# Shaping an antibody to a DUF2283 domain-containing protein

How can a binder grip a surface where charged and nonpolar side chains lie side by side? Our target, a DUF2283 domain-containing protein from Methanobacterium, offers strands that mix lysine, arginine and glutamate with valine, leucine and proline. Covering the nonpolar groups can be rewarding, but burying a charge without a partner is costly.

Target sequence: MINKKPEKMGMEYDLKNDSLFLYKKDKTNYNESIEIGEDFILDFDENSVPISFEMLDVSKILGVKKFSVKNLKKLSGVIGISKDSIRIKLEFIVPAHREKLKKPVLFEVPNDFNLPNTITNLDLAKA

Starting antibody Fv, heavy and light variable domains: VH: QVQLQQSGSELVRPGASVKLSCKASGYTFTDFDMHWVKQRPGQGLEWIGTIDPEDGEAYYDEKFKNKATLTVDTSSSTAFMQLSSLTSEDSAVYFCTRYSFLYFDEDDFNYWGQGTLVTVSA VL: QAVVTQESALTTSPGETVTLTCRSSTGAGRGVVAVNWVQEKPDHFFTGLIGDFSYRLPGVPARFSGSLIGHKAALTITGAQTEDESVYFCALYNGFQWVFGGGTKLTVL

The two are predicted to dock like this:
């Protein structure tokens, strides 16, 4: 069992294009990217460790207005790479009409990329 | 070892309220959501709702929003469910079970309380 | 509102492959984020089997597998054992709440 301290991530939301970019705030050496389905791009360093990702069509995937994504209250996630699969689980807390909505998202694809096993926990960094 | 210990059976009158408890041990209480599930005889399982012990926020199935109230006491690692305005339709066994969406290789609904029988009798 | 439907009962024999299905009234496609399978043994002894559609939980025998088949969630037992006789529930997560099925009683003769 791994109960690792989450990586503190920076975030940029492109309102016009409805894309969300999360990145490690520490200096990293980018190496390569993979596309996971049509909605997710995952970036890796030289040691095949996830360092950033971009999620497309975020407001559509969550079923909320772009305003809710822009003003999200919390984002937590985990990226799990195993021999057989890559799973990305994200949990958004967004505002909507005087309440907070919890919106989980799961992306799962086969690991056809020969990526080594890893588990990366992430949270948005506070300002 | 993870254990969820529920309170004992309840025999109650229509219109009354009852408060059930689920005491957790063997793990960090605030790391998992606590879910409540209803099982009537010969019926399947009905999800009632969940509570996040970290902030006390609860979420309910629409059918139970005006029936159940979920709370936690983190100092005692105990979750509670209050059922109000009881009717015969509320007679069932009620279970607590833990879950966390953000963990891999953790026990998804693998640990359940033993159940609390609630009987609503005129 | 959503109703999750499972076979009420299935009968199989030791060594046979059996598939249990789980369907929501709104379909298993968009709006379903995860599917879990839970086993109930006598006296309300519940244990988890499958999470996140197909992830087999630690300690669960390899003969159990989860999948999506034609917009239905499925639990397949390859090479059923007599000890697999129990009630199996599916739970569908729609991103906000879980909806459980009525359970399938599996008999292994």
């Amino acid at each position: 069992m791994i109960n690792k301290k989450p990586e503190k991530m920076g975030m940029e939301y492109d309102l016009k294009n409805d894309s969300l970019f999360l990145y490690k705030k520490d200096k990293t050496n980018y190496n390569e990217s993979i596309e996971i389905g049509e909605d997710f791009i995952l970036d890796f360093d030289e040691n095949s460790v996830p360092i950033s990702f971009e999620m497309l069509d975020v407001s559509k995937i969550l079923g909320v207005k772009k305003f809710s994504v822009k003003n999200l209250k919390k984002l937590s996630g985990v990226i799990g790479i195993s021999k057989d699969s890559i799973r990305i689980k994200l949990e958004f807390i967004v505002p909507a009409h005087r309440e907070k909505l919890k919106k989980p998202v799961l992306f799962e694809v086969p690991n056809d990329f020969n990526l080594p096993n890893t588990i990366t926990n992430l949270d948005l960094a506070k300002a | 070892q993870v254990q969820l210990q529920q309170s004992g059976s309840e025999l109650v009158r229509p219109g009354a309220s009852v408060k059930l408890s689920c005491k957790a041990s063997g793990y960090t209480f605030t790391d998992f959501d606590m879910h409540w599930v209803k099982q009537r005889p010969g019926q399947g399982l009905e999800w009632i709702g969940t509570i996040d012990p970290e902030d006390g926020e609860a979420y309910y199935d629409e059918k139970f929003k005006n029936k159940a109230t979920l709370t936690v006491d983190t100092s005692s690692s105990t979750a509670f469910m209050q059922l109000s305005s009881l009717t015969s339709e509320d007679s069932a066994v009620y279970f607590c079970t833990r879950y966390s969406f953000l963990y891999f290789d953790e026990d998804d609904f693998n640990y359940w309380g033993q159940g609390t029988l609630v009987t609503v009798s005129a | 509102q959503a109703v999750v439907t499972q076979e009420s009962a299935l009968t199989t024999s030791p060594g046979e492959t059996v598939t249990l299905t789980c369907r929501s009234s709104t379909g298993a496609g968009r709006g379903v984020v995860a599917v879990n399978w839970v086993q109930e043994k006598p006296d309300h002894f519940f244990t988890g089997l499958i999470g996140d559609f197909s992830y087999r939980l630690p300690g669960v025998p390899a003969r159990f597998s989860g999948s999506l088949i034609g917009h239905k969630a499925a639990l397949t037992i390859t090479g059923a054992q007599t000890e697999d006789e129990s009630v199996y529930f599916c739970a569908l997560y729609n991103g906000f709440q879980w909806v459980f099925g009525g359970g399938t009683k599996l008999t292994v003769l």

All structures and binding effects here are predictions from computer models, not measurements. Numbering runs sequentially along each chain rather than following an antibody scheme. Binder residues are labelled heavy or light, and each variant is built on, and compared with, the best design so far.

## Heavy Y59→F and F101→G, light R30→N and Y93→W

Heavy Y59 lies against target K102. Heavy F101, in CDR-H3, contacts target K89, P104, V105 and L106, and its backbone hydrogen-bonds to K89. Light Y93 rests on target P104, while light R30 has no steady partner.

The result is a large predicted loss, and the starting design stays. No reliable binding pose emerges. Removing the heavy F101 ring probably leaves a cavity, but the four changes cannot be separated.

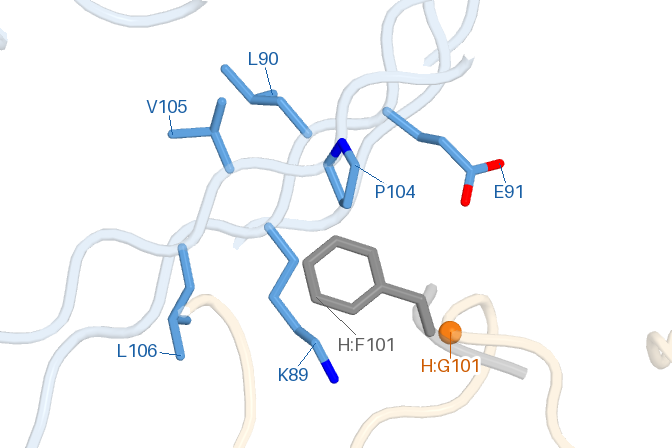
Heavy F101→G overlaid on the earlier pose near target K89 and P104 to L106, with the old side chain gray, the new residue orange and the target blue. In every panel, a dashed line is a polar contact in that particular model; the description keeps to bonds found in a majority of the models.

## Heavy D33→W and D52→R

These aspartates, in CDR-H1 and CDR-H2, both form salt bridges with target K102.

Predicted affinity falls sharply, so neither change is kept. The model cannot place the antibody with confidence. Plausibly, the lysine loses its countercharges and faces a bulky ring and another positive group instead.

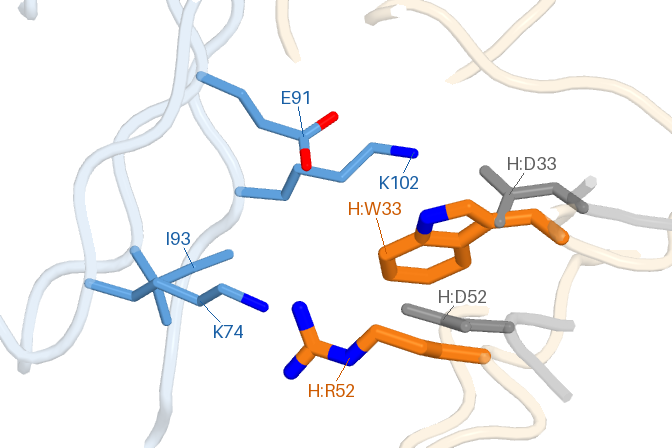
Heavy D33→W and D52→R with target K74, E91, I93 and K102.

## Heavy Y59→H and F101→G

Heavy Y59 again gives up the side chain that meets target K102, and heavy F101 the ring that spans target K89 and P104 to L106.

The pair is computed to be strongly unfavorable and is dropped. Again there is no dependable pose. The shared glycine is the natural suspect, although both variants also alter heavy Y59.

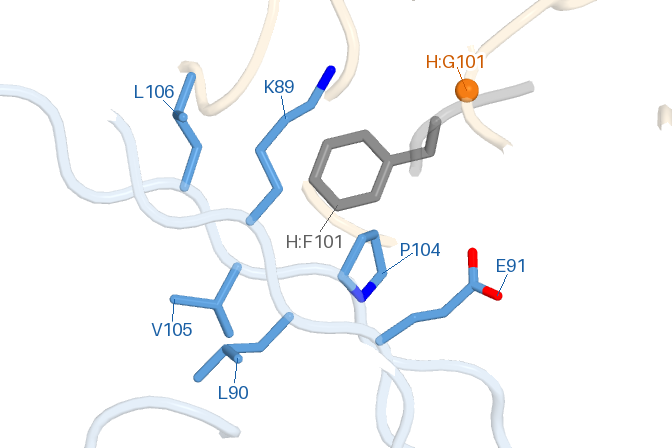
Heavy F101→G overlaid on the earlier pose beside target K89, E91 and P104 to L106.

## Light A34→I

Light A34, in CDR-L1, makes no consistent contact with the target.

This single change brings a large predicted gain and becomes the best design so far. The isoleucine reaches target P104, V105 and L106. Nearby, light V32 gains a backbone-to-backbone hydrogen bond with target L106, and light R30 a salt bridge with target D57. The larger nonpolar side chain probably fills space that alanine leaves empty and helps seat the loop along the strand.

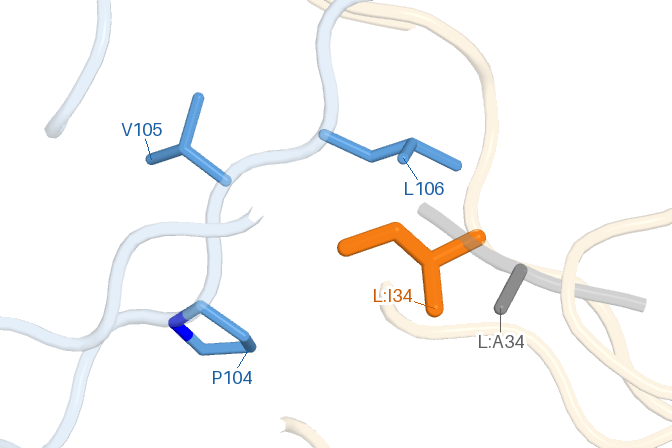
Light A34→I beside target P104, V105 and L106.

## Heavy L102→Y and light F96→L

Heavy L102 sits against target S76, G77, K89 and E91. Light F96 only grazes target K103.

A large predicted loss follows, leaving the best design so far unchanged. With no trustworthy pose, we can only suggest that tyrosine fits poorly in leucine's place; the light change may contribute too.

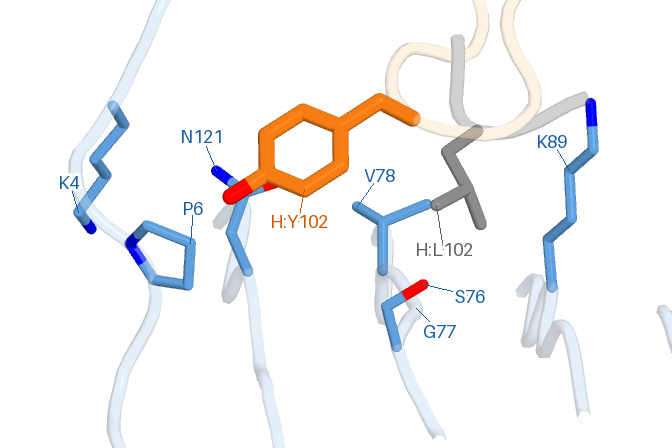
Heavy L102→Y among target residues including S76, G77, V78 and K89.

## Heavy E57→Q, light R30→I, F53→V and Y55→S

Heavy E57 brushes target K100, and light R30 pairs with target D39 and D57. In CDR-L2, light F53 lies on target L106 and light Y55 on target R87.

Predicted affinity falls, and the set is discarded. Of the new residues, only light S55 holds a contact, a hydrogen bond to target R87. Light V32 and I34 also lose interactions with target L106. A new salt bridge from heavy E54 to target K74 apparently cannot compensate for the weakened light-chain contacts.

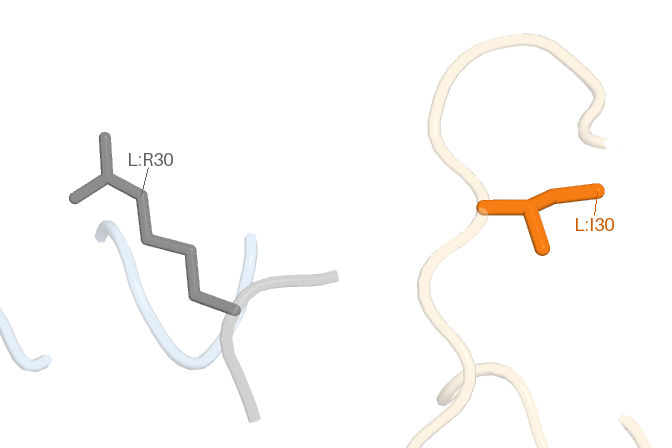
Light R30→I, with the old binder overlaid on the new pose and no target residue near enough to draw.

## Heavy D52→Y and light G95→T

In the current model, heavy D52 is only marginally in contact with target K102. The backbone of light G95 hydrogen-bonds to target K103.

These changes are computed to be unfavorable and are not retained. The tyrosine leans on target K102 and the threonine hydrogen-bonds to target K103, but heavy D33 and Y59 both lose hold of K102. The new contacts may come at the expense of a better arrangement around that lysine.

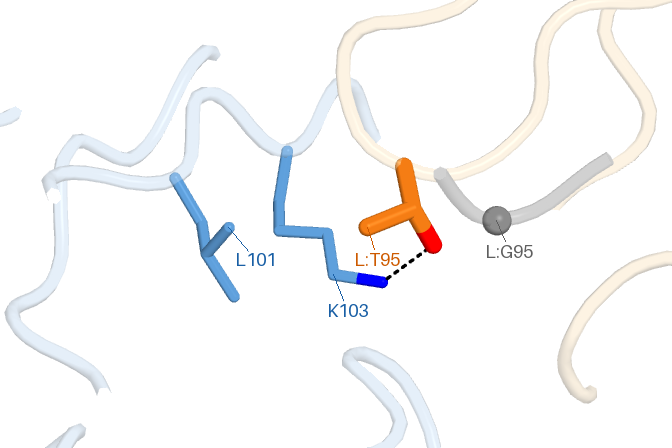
Light G95→T near target L101 and K103, with the old binder overlaid on the new pose.

## Light G31→R and Y93→L

Light G31 skims target L106 and F107, while light Y93 covers target P104.

The variant gives a predicted loss and is set aside. Leucine still meets the proline, and arginine reaches target I61, hydrogen-bonding to its backbone. However, light V32 loses its backbone bond to target L106 and its contact with F107. Replacing the flexible glycine may pull CDR-L1 off the strand, though the leucine's share is unknown.

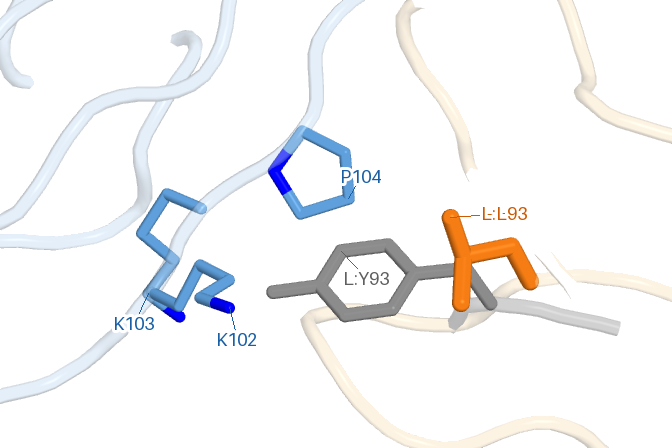
Light Y93→L with target K102, K103 and P104.

## Heavy D33→F and D105→K, light D52→P and Y93→E

Heavy D33 pairs with target K102, despite lying near the like-charged target E91. Heavy D105 hardly reaches target M1. Light D52 pairs with target K89 and touches L106, and light Y93 sits on target P104.

Predicted affinity drops steeply, and nothing carries forward. No credible pose is found. Removing acidic partners from lysines and putting a charge against proline are both plausible causes.

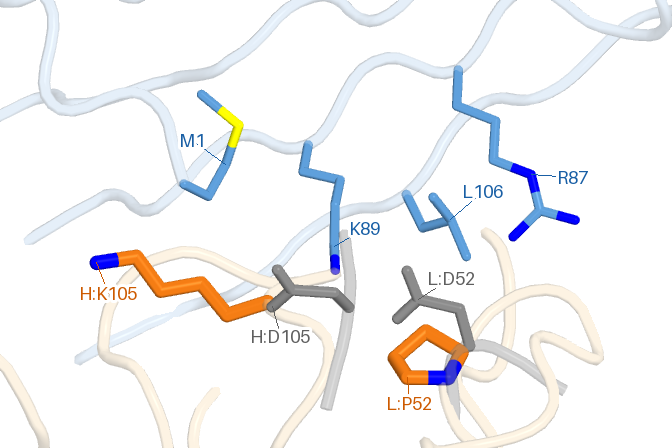
Heavy D105→K and light D52→P overlaid on the earlier pose near target M1, R87, K89 and L106.

## Light V32→W and Y93→M

Light V32 runs along target L106, F107 and E108, bonding backbone to backbone with L106. Light Y93 contacts target P104.

Here the outcome is a predicted loss, so both original residues stay. Tryptophan still hydrogen-bonds to the target L106 backbone, and methionine still touches target P104. Yet heavy F101 loses target L106, and light I34 loses target P104. The bulky ring may disturb its neighbors' fit, although the methionine could also matter.

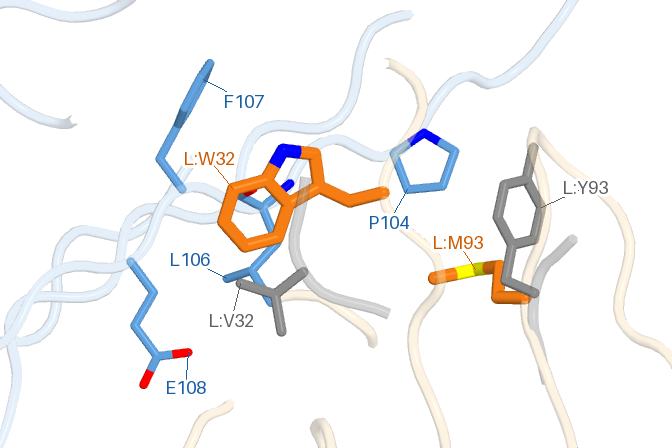
Light V32→W and Y93→M near target P104 and L106 to E108, with the old binder overlaid on the new pose.

## Heavy F104→M and light Y55→H

Heavy F104 spreads over target V78, I79, G80, R87 and K89. Light Y55 lies against target R87.

Predicted affinity rises, and both changes join light I34 in the best design so far. Methionine keeps target V78, R87 and K89. Histidine keeps target R87 and adds a hydrogen bond to E108, which light F53 now also touches. The new polar contact or methionine's flexibility could explain the gain; neither change is tested alone.

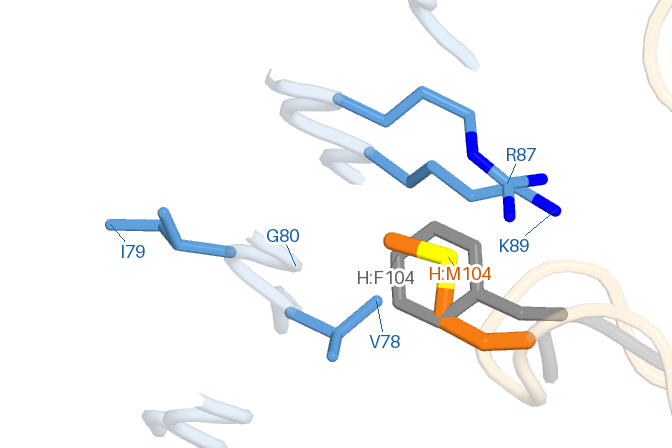
Heavy F104→M beside target V78, I79, G80, R87 and K89.

## Heavy Y103→S

Heavy Y103, in CDR-H3, makes only glancing contact with target K89.

Predicted affinity is essentially unchanged, and tyrosine is retained. The serine's backbone hydrogen-bonds to target K89, and heavy L102 gains contact with target V78. Either the ring contributes little, or these additions offset its removal.

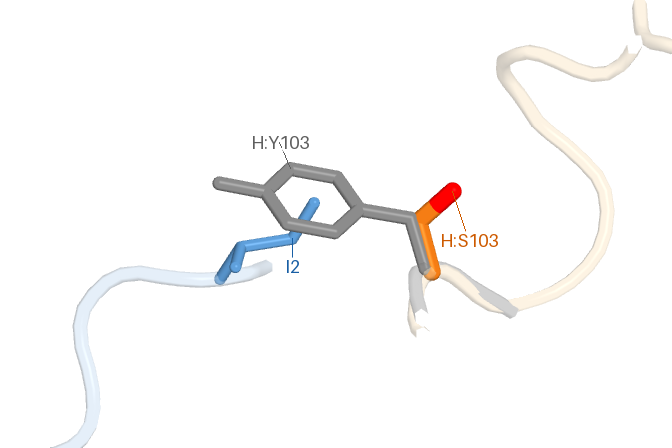
Heavy Y103→S with target I2.

## Heavy E57→D, A58→T, S100→N and E106→Q

Heavy E57 is at the edge of contact with target K100. Heavy A58, S100 and E106 have no steady partners in the current model.

Together they yield a predicted gain, and all four enter the best design so far. Heavy D57 forms a salt bridge with target K100, and heavy L102 extends to target V78 and L90. Heavy Q106 just grazes target M1, while heavy T58 and N100 make no lasting contact. The shorter acid may position its charge better, but indirect effects of the other changes remain possible.

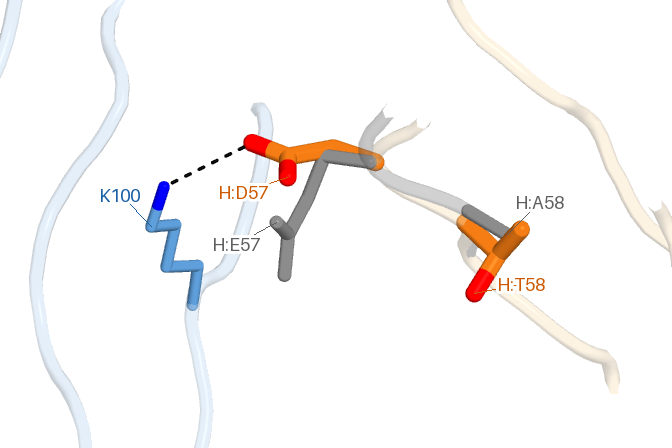
Heavy E57→D and A58→T near target K100.

## Heavy L102→R

Heavy L102 now nestles among target S76, G77, V78, K89, L90 and E91.

Arginine is computed to be unfavorable, so leucine remains. The new side chain forms a salt bridge with target E91 and a hydrogen bond to S76, but gives up target G77, V78, K89 and L90. Together with the earlier tyrosine variant, this suggests that a compact nonpolar fit matters more here than added polar bonds.

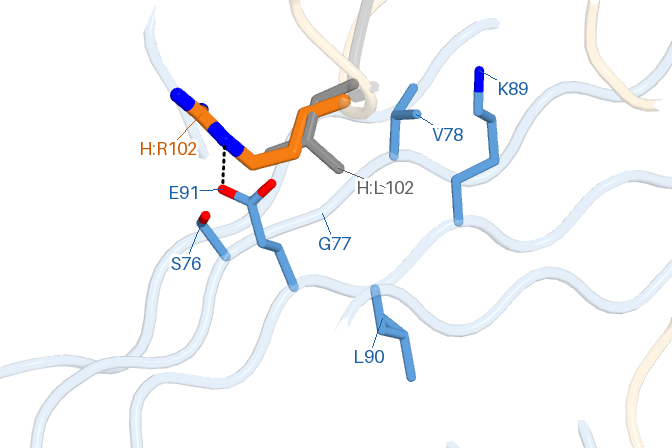
Heavy L102→R with target S76 to V78 and K89 to E91.

## Heavy F101→L

Heavy F101 still bridges target K89 and the stretch from P104 to L106.

Predicted affinity falls, and phenylalanine stays. Leucine preserves the backbone bond to target K89 and touches E91 and P104, but no longer reaches V105 or L106. Heavy L102 also loses target L90 and E91. The broad ring seems necessary to span both strands fully, consistent with the glycine variants.

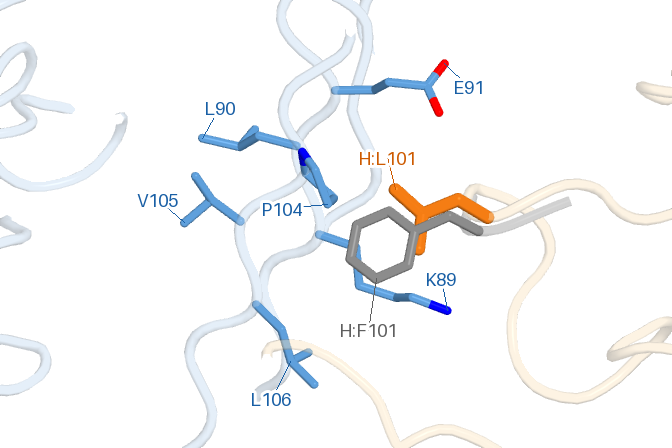
Heavy F101→L with target K89 to E91 and P104 to L106.

## The resulting design

The best design overall carries light A34→I and Y55→H with heavy E57→D, A58→T, S100→N, F104→M and E106→Q. It shows a large predicted gain over the start, and its interface is modelled with confidence.

Final sequences: VH: QVQLQQSGSELVRPGASVKLSCKASGYTFTDFDMHWVKQRPGQGLEWIGTIDPEDGDTYYDEKFKNKATLTVDTSSSTAFMQLSSLTSEDSAVYFCTRYNFLYMDQDDFNYWGQGTLVTVSA VL: QAVVTQESALTTSPGETVTLTCRSSTGAGRGVVIVNWVQEKPDHFFTGLIGDFSHRLPGVPARFSGSLIGHKAALTITGAQTEDESVYFCALYNGFQWVFGGGTKLTVL

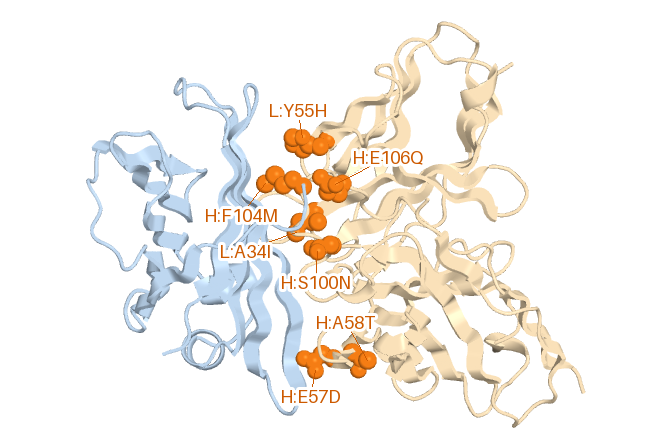
The final complex, with the target pale blue, the binder pale orange and side chains that differ from the start as orange spheres.

## What this target wants from a binder

The predictions favor well-fitted nonpolar side chains at the center: isoleucine at light 34 and phenylalanine at heavy 101 over target P104 to L106, and leucine at heavy 102 between target S76 to V78 and K89 to E91. These preferences have the firmest support, because single changes test them. Heavy 103, by contrast, tolerates serine.

Around that center, the models favor complementary charges: aspartates at heavy 33 and 52 for target K102, at heavy 57 for K100, and at heavy 105 and light 52 for R87, with the latter also serving K89. Light R30 answers target D39 and D57. Heavy M104 over target V78, light H55 beside target E108 and light Y93 on target P104 complete the surface, though their individual contributions are unresolved.

The predictions argue against shrinking heavy F101, putting larger polar residues at heavy 102, stripping acidic partners from the target's lysines, or adding bulk at light 31 and 32, where CDR-L1 meets the backbone of target L106. A new contact is expected to help only if it does not cost a better one nearby.